# Nanobody variants against ribosomal protein bS18

The target was small ribosomal subunit protein bS18 from Lentisphaerota.

Target sequence: MAPPKKRRRVVRNTRPKVCRFCEDAIVYIDYRDNLLLRRFITEKGKIVPRRVTGTCPNHQKMLSRAIKRARSLSVVK

Starting nanobody, numbered sequentially along the chain: QLQLVESGGGLVQAGGSMRLSCAASREIRFFPVGWHRQAPGKQRELVAKIDNDRTYYADSVKGRFTISRDNTKNTVYLQMNSLKVEDTAVYYCAAELFYYGEPYWGQGTQVTVSS

Structure prediction before any mutation:
Amino acid sequence: MAPPKKRRRVVRNTRPKVCRFCEDAIVYIDYRDNLLLRRFITEKGKIVPRRVTGTCPNHQKMLSRAIKRARSLSVVK
Amino acid sequence: QLQLVESGGGLVQAGGSMRLSCAASREIRFFPVGWHRQAPGKQRELVAKIDNDRTYYADSVKGRFTISRDNTKNTVYLQMNSLKVEDTAVYYCAAELFYYGEPYWGQGTQVTVSS
Repeated sequence: MAPPKKRRRVVRNTRPKVCRFCEDAIVYIDYRDNLLLRRFITEKGKIVPRRVTGTCPNHQKMLSRAIKRARSLSVVK
Repeated sequence: QLQLVESGGGLVQAGGSMRLSCAASREIRFFPVGWHRQAPGKQRELVAKIDNDRTYYADSVKGRFTISRDNTKNTVYLQMNSLKVEDTAVYYCAAELFYYGEPYWGQGTQVTVSS
């Protein structure tokens, strides 16, 4: 494992390699679950990338759709 | 929105056992949850953490403490065995609600181990 080129603002000791939604066999991501969705949104409102979370492409699509819908309904920022 | 309530602390003799509970008011299965402790005059330190099926323990407690989770009760436990006087501290539950940011903390529960 190579160190990052520059120090990151948040250093992680854990290397997430597995999609949590796959591990839990999740087939649906509810846009109303604001606590869950906010974990995947940065302080500036950007969606946290898969490289950080380990989310698979399919679940990332679901997550992105849920976040965008939640924003339109003011469930998240 | 989220409330974390620690319980189970108290006074125990060295060599004894105790189980701490951290009850959440919302579903927390997707978030890493850790137990931290702060002894008087010391910095708060991570003791144990659970993230899905993965666990972490500080070297000072490895083999003596076990973290576990019951998702049906939204509760994380810390089983503490073979307690030592140096385990005396306030124990805090922390939920990592964000990838970038501070965890959400409970109010803490006092654990006192007497000789």

All structures and binding outcomes here came from prediction, and none was measured.

## Side chains across the CDR loops

Round 1 replaced F to E at position 30, P to D at position 32 and Y to W at position 99. Binder F30 had rested against target F21, D24, I26 and L36, binder P32 against target R39, and binder Y99 against target R39, F40, V48, V52 and T53. Modeled together, the replacements appeared to impair binding. No reliable complex emerged. Putting a charge on the largely nonpolar patch at position 30 may have contributed.

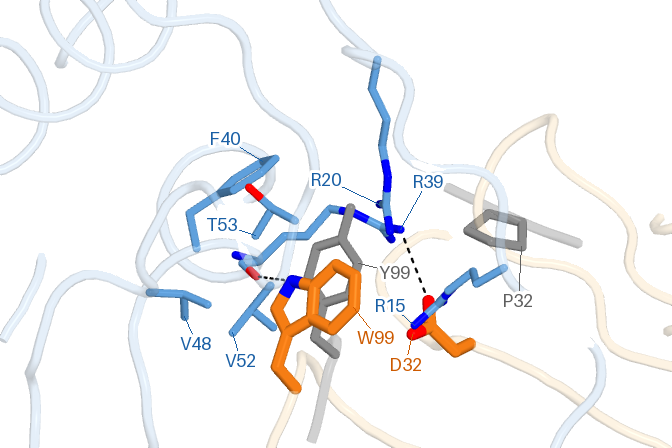
Y to W at position 99 and P to D at position 32 near target R39, F40, V48, V52 and T53, with old side chains gray, new ones orange and target residues blue. These views use one predicted model apiece and draw its polar contacts as dashes; the text goes by what most predictions agree on, which may be fewer bonds.

Round 2 tried D to I at position 51 and R to S at position 54, both in CDR2. Binder D51 had grazed target R20, and binder R54 had formed a salt bridge with target E23. As for this pair, the prediction was looser binding. The variant could not be placed with confidence, possibly because it had lost charges that complemented the target's.

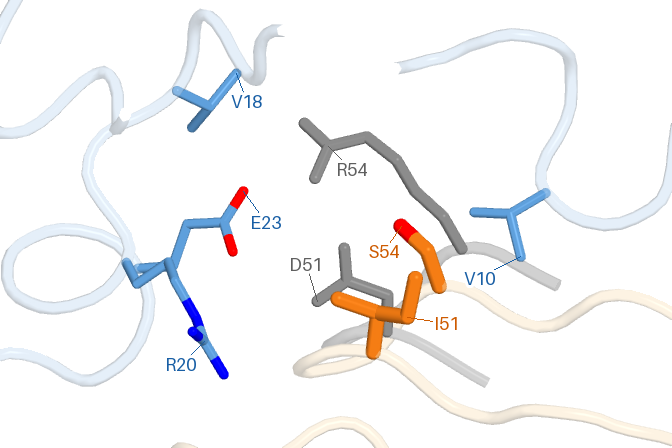
R to S at position 54 and D to I at position 51, with target V10, V18, R20 and E23.

Round 3 combined R to Y at position 54, the partner of target E23, with L to F at position 97, which had lightly touched target L35 and R39. Once these were in the sequence, predicted affinity was lower. The binding geometry was uncertain, though tyrosine could not have supplied arginine's charge.

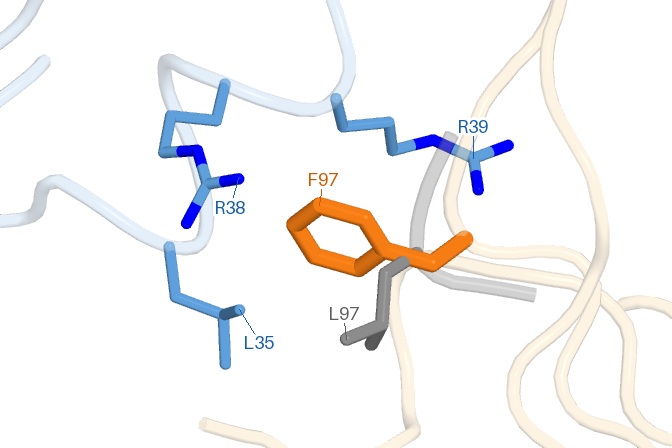
L to F at position 97, with target L35, R38 and R39.

Round 4 paired R to Y at position 54 with Y to T at position 99, altering the residues that met target E23 and the surface around target F40. The modeled pair appeared to weaken binding. There was no dependable structure, and either the lost charge or the lost ring could have been responsible.

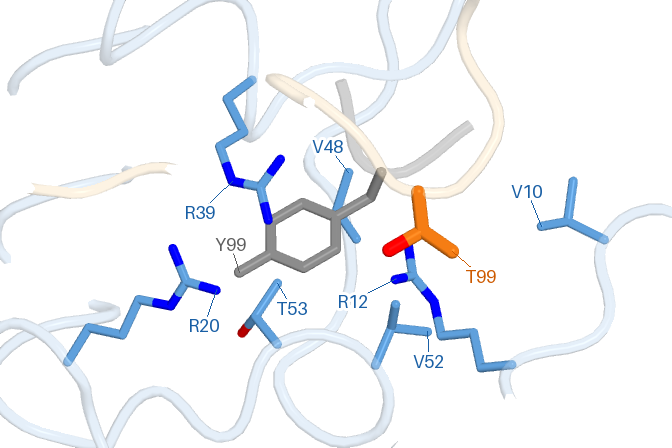
Y to T at position 99, overlaid on the earlier design's pose, with target R39, V48, V52 and T53.

Round 5 made one replacement, F to G at position 98, whose ring had lain against target R38. This binder was predicted to hold the target about as well as the running best, and the replacement was not kept. The backbone of binder G98 hydrogen-bonded to target R39, while binder F31 lost contact with target L36 and binder Y100 with target V52. The ring seemed dispensable, perhaps because the new bond offset the losses.

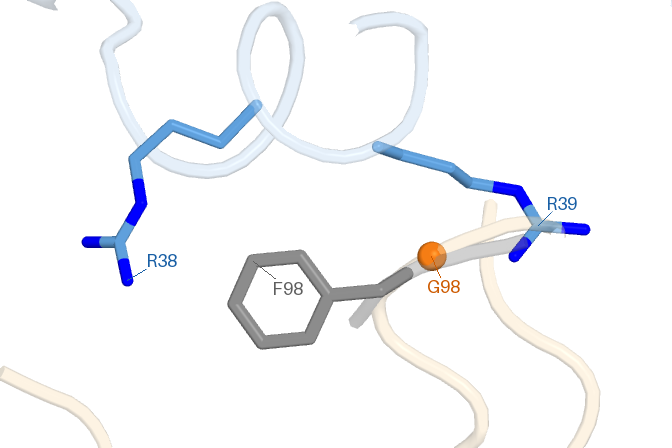
F to G at position 98, with target R38 and R39.

Round 6 introduced F to Y at position 30, F to P at position 98 and Y to R at position 100. The old residues had touched, respectively, the target's F21 patch, its R38, and its T42, V48 and V52. With all three in place, computed affinity fell. No trustworthy pose was found, so the cause stayed unresolved.

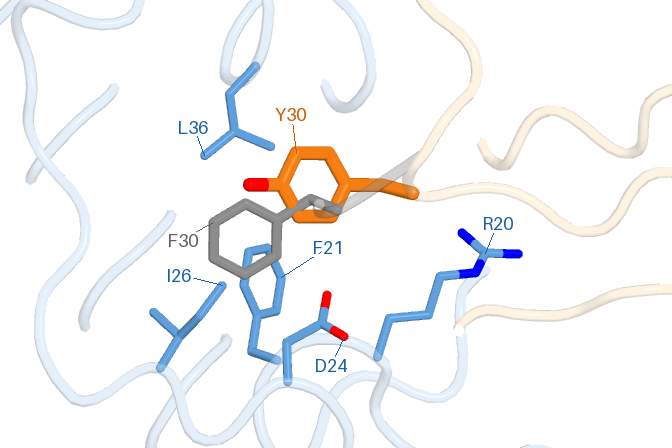
F to Y at position 30, with target R20, F21, D24, I26 and L36.

Round 7 tested R to S at position 29, F to Y at position 30 and F to P at position 98. Binder R29 had formed a salt bridge with target D24, and the rings had met the target's F21 patch and R38. What was modeled here appeared to impair binding, leaving the starting design as the running best. The complex was again uncertain. The added hydroxyl and the rigid proline, both shared with round 6, were plausible causes.

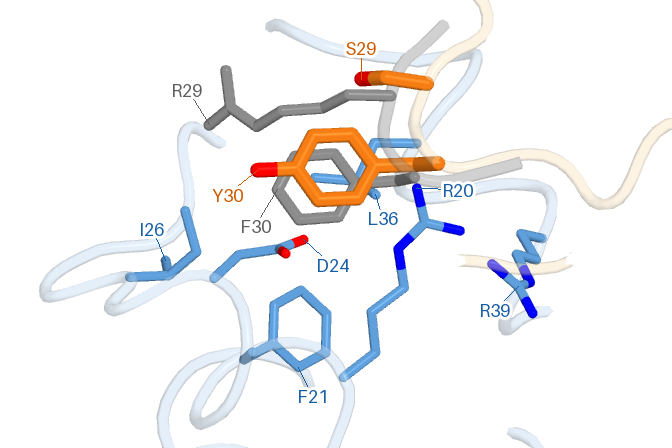
F to Y at position 30 and R to S at position 29, with target F21, D24, I26 and L36.

## Around target R20, E23 and D24

Round 8 changed N to G at position 52. The asparagine had leaned on target R20 and hydrogen-bonded to target E23. For this replacement the prediction was tighter binding, and the variant became the running best. Glycine only brushed those residues, and binder R54 now lay near the like-charged target R20. These contacts did not explain the gain, although glycine may have let the CDR2 turn adopt a less strained shape.

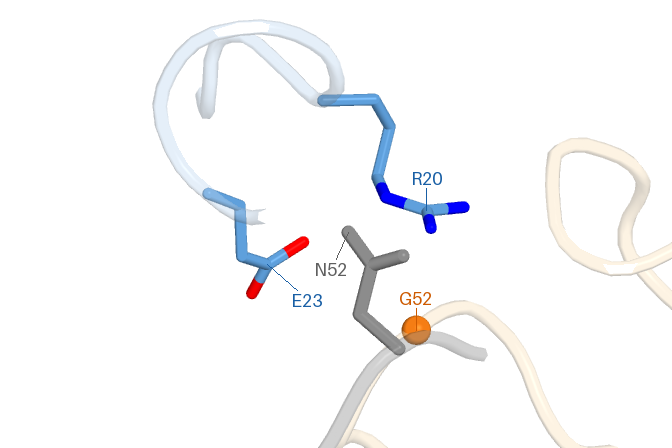
N to G at position 52, with target R20 and E23.

Round 9 made R to S at position 29 and E to D at position 102. Binder R29 had a salt bridge to target D24 and a backbone hydrogen bond to target R20, while binder E102 had no steady contact. Once both were in the sequence, predicted affinity was much higher, and both were carried forward. Serine kept the backbone bond, and binder D102 made no lasting contact. Binder F30 gained target F40 and left target D24, binder R26 lost a hydrogen bond to target N34, and binder D53 was no longer near the like-charged target E23. The loops may have settled more favorably, but neither replacement could be credited alone.

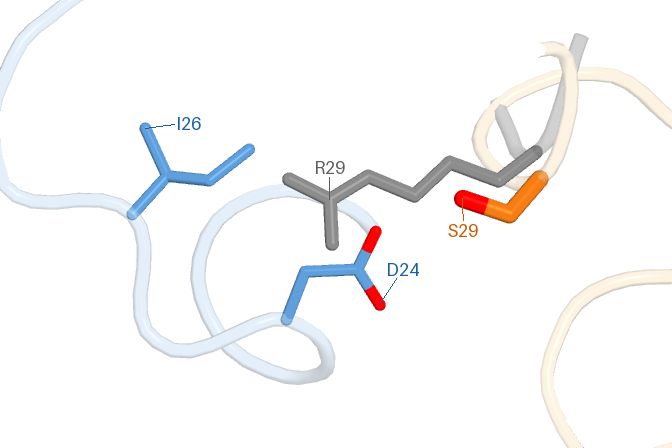
R to S at position 29, with target D24 and I26.

## CDR1 and CDR3 on the target's nonpolar surfaces

Round 10 brought F to Y at position 30, F to P at position 98 and G to R at position 101. Binder F30 had sat against target R20, F21, I26, L36 and F40, and binder F98 against target R38. Binder G101 had no stable partner. In the model, this set appeared to impair binding severely. It gave no credible pose, like the earlier variants with the same tyrosine and proline.

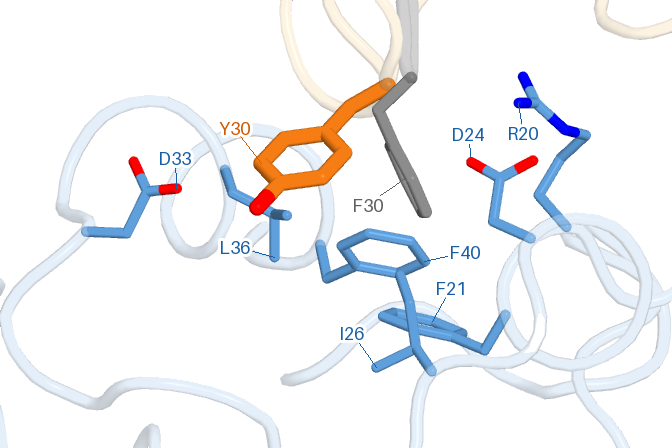
F to Y at position 30, overlaid on the earlier design's pose, with target F21, I26, L36 and F40.

Round 11 changed Y to M at position 99, where the ring had covered target R39, F40, V52 and T53. This binder was predicted to hold the target more loosely. Methionine touched target R39, V48 and T53 and made a backbone-to-backbone hydrogen bond with that arginine, but missed target F40 and V52. A narrow, flexible chain probably covered this surface less well than a broad ring.

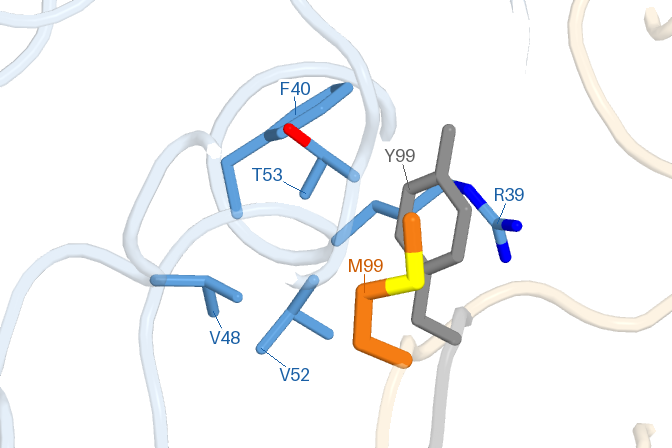
Y to M at position 99, with target R39, F40, V48, V52 and T53.

Round 12 tried F to Q at position 30, in the patch lined by target F21, I26, L36 and F40. With glutamine there, expected affinity was far lower. No reliable complex was obtained, but this lone replacement suggested that the patch disfavored a polar amide, which is costly to bury without hydrogen-bond partners.

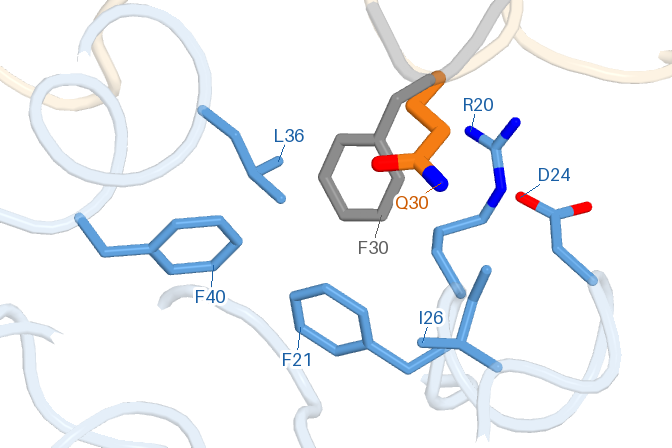
F to Q at position 30, with target F21, I26, L36 and F40.

Round 13 changed R to Y at position 26. The arginine had formed a salt bridge with target D33 and rested on target L35. The modeled replacement appeared to weaken binding greatly. Tyrosine kept the contact with target L35 but offered target D33 only a hydrogen bond, and binder D53 again approached target E23. A neutral ring was probably a poor substitute for the positive charge.

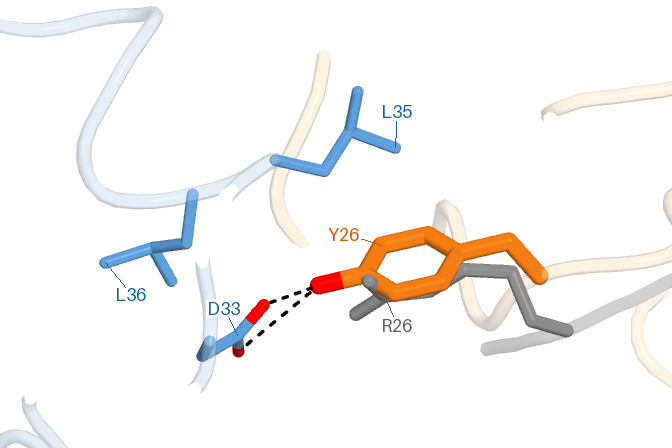
R to Y at position 26, with target D33, L35 and L36.

## Binder position 30 and the surrounding loops

Round 14 combined S to R at position 29, F to M at position 30 and Y to D at position 56. Binder S29 had bonded through its backbone to target R20, binder F30 had filled the target's F21 patch, and binder Y56 had no steady contact. As for this combination, predicted binding was tighter, and it became the running best.

Binder R29 kept the backbone bond and lay against target D24, restoring that salt bridge. Binder M30 touched target R20, F21 and L36, and binder D56 formed a salt bridge with target R15, although binder D53 was again near target E23. The added charge pairs may have driven the gain, but no replacement was isolated.

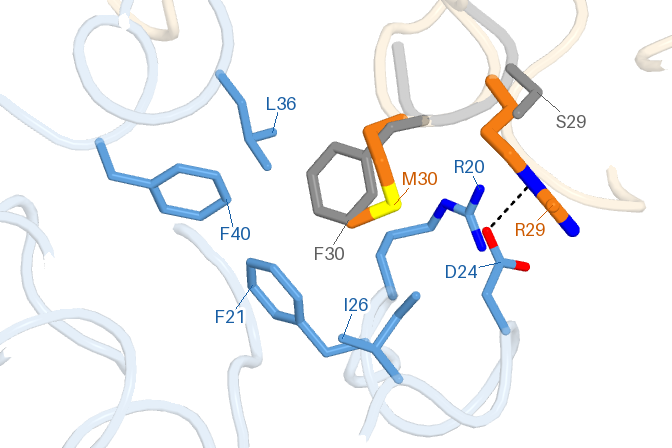
F to M at position 30 and S to R at position 29, with target R20, F21, D24 and L36.

Round 15 made M to Y at position 30, T to D at position 55 and Y to D at position 99. Binder M30 had met the target's F21 patch, the backbone of binder T55 had bonded to target R15, and binder Y99 had spanned target R39, F40, V48, V52 and T53. Once these were in the sequence, computed affinity was far lower. The pose was undetermined, and added polarity at either nonpolar surface could have contributed.

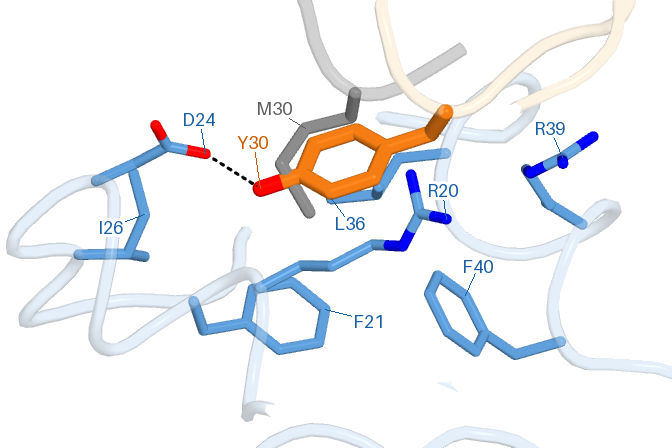
M to Y at position 30, with target R20, F21, L36 and F40.

Round 16 tested M to W at position 30, which had contacted target R20, F21 and L36. The modeled tryptophan appeared to impair binding sharply. It kept those partners and added target D24 and I26, and binder R26 gained a hydrogen bond to target N34. However, binder F31 lost target L36, binder L97 lost target L35, and binder E27 came near the like-charged target D33. The bulky ring probably gained its contacts by displacing its neighbors.

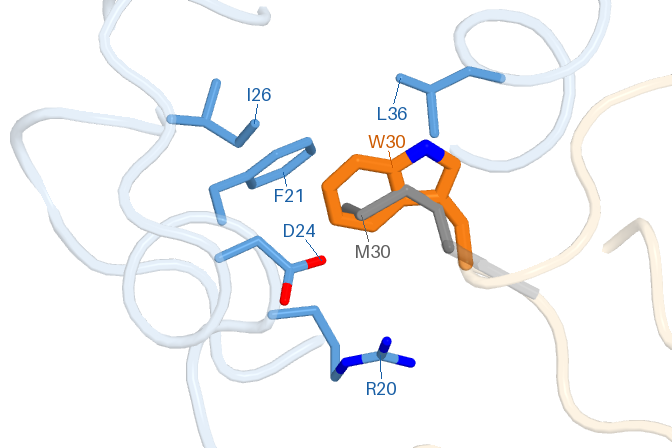
M to W at position 30, with target R20, F21, D24, I26 and L36.

Round 17 joined M to Y at position 30, F to Y at position 98 and Y to D at position 99. The old residues had met the target's F21 patch, its R38 and the surface around its V52, respectively. This binder was predicted to bind far more loosely. It could not be placed reliably, and the replacements shared with round 15 were the likeliest suspects.

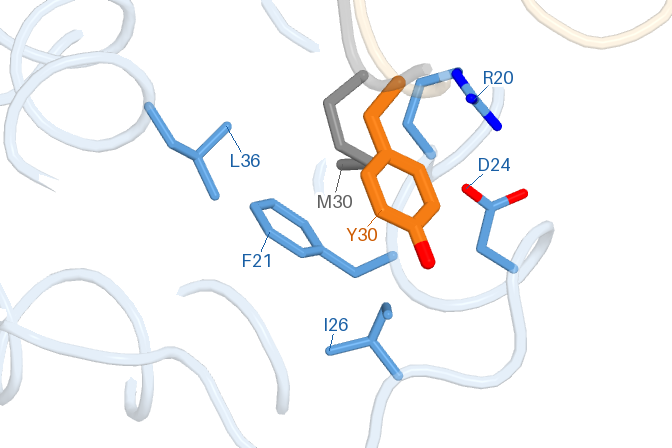
M to Y at position 30, overlaid on the earlier design's pose, with target R20, F21 and L36.

Round 18 made F to G at position 98, G to E at position 101 and D to E at position 102. Of these, only binder F98 had a steady partner, target R38. With the three in the sequence, predicted affinity was about unchanged, and the running best stayed. Binder G98 skimmed target R39, binder E101 skimmed target R38, and binder E102 had no steady contact. Binder Y99 gained a hydrogen bond to target R39. As in round 5, the ring at position 98 seemed to add little.

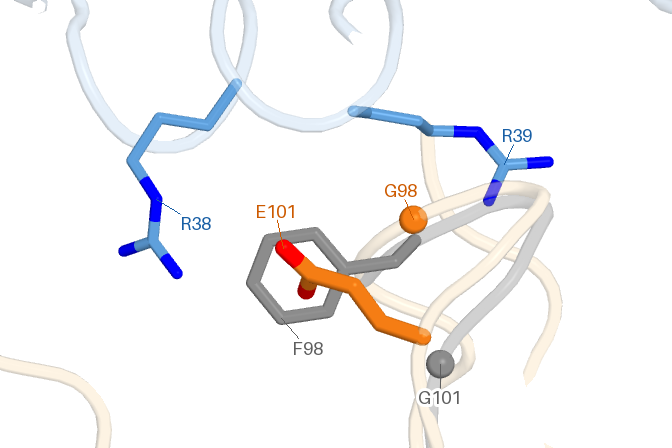
F to G at position 98 and G to E at position 101, with target R38 and R39.

Round 19 paired M to Y at position 30, on the target's F21 patch, with Y to R at position 100, which had touched target T42. What was modeled in this case appeared to impair binding heavily. No convincing complex formed. Every variant with tyrosine at position 30 had fared worse, but always alongside other replacements, and here an added arginine near a basic target could also have hurt.

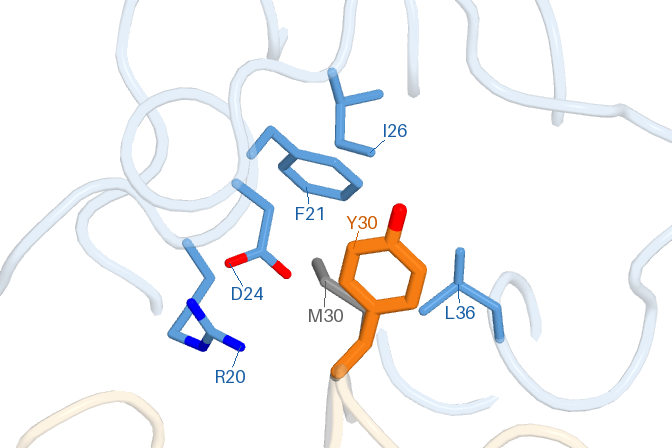
M to Y at position 30, overlaid on the earlier design's pose, with target F21, D24, I26 and L36.

## The whole interface

The best design overall came from round 14 and was predicted to bind far better than the start. It carried F to M at position 30, N to G at position 52, Y to D at position 56 and E to D at position 102.

Final sequence: QLQLVESGGGLVQAGGSMRLSCAASREIRMFPVGWHRQAPGKQRELVAKIDGDRTDYADSVKGRFTISRDNTKNTVYLQMNSLKVEDTAVYYCAAELFYYGDPYWGQGTQVTVSS

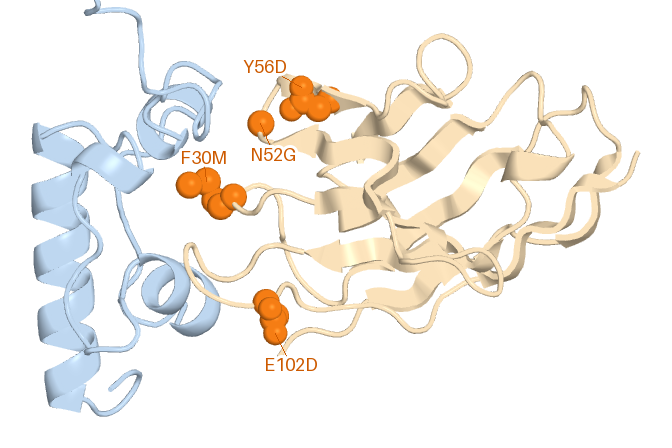
The final complex, with the target pale blue, the binder pale orange and side chains that differ from the start as orange spheres.

The predictions favored nonpolar contacts flanked by complementary charges. Binder position 30 suited methionine or phenylalanine against target F21 and L36, and position 99 suited tyrosine across target R39, F40, V48, V52 and T53. Binder F31, never varied, added contact with target L35, L36 and R39. Around these, the favored design paired binder R26 with target D33, binder R54 with target E23, binder D51 with target R20 and binder D56 with target R15, though only the first pair was tested alone. Glycine was preferred to asparagine at binder position 52, while position 29 accepted arginine or serine and position 98 did without its ring.

The predictions argued against glutamine or tryptophan at binder position 30, methionine at 99 and tyrosine at 26. Less certainly, since they appeared only in combinations, tyrosine at 30, proline at 98, arginine at 100, acidic residues at 30 or 99 and loss of the arginine at 54 were also disfavored.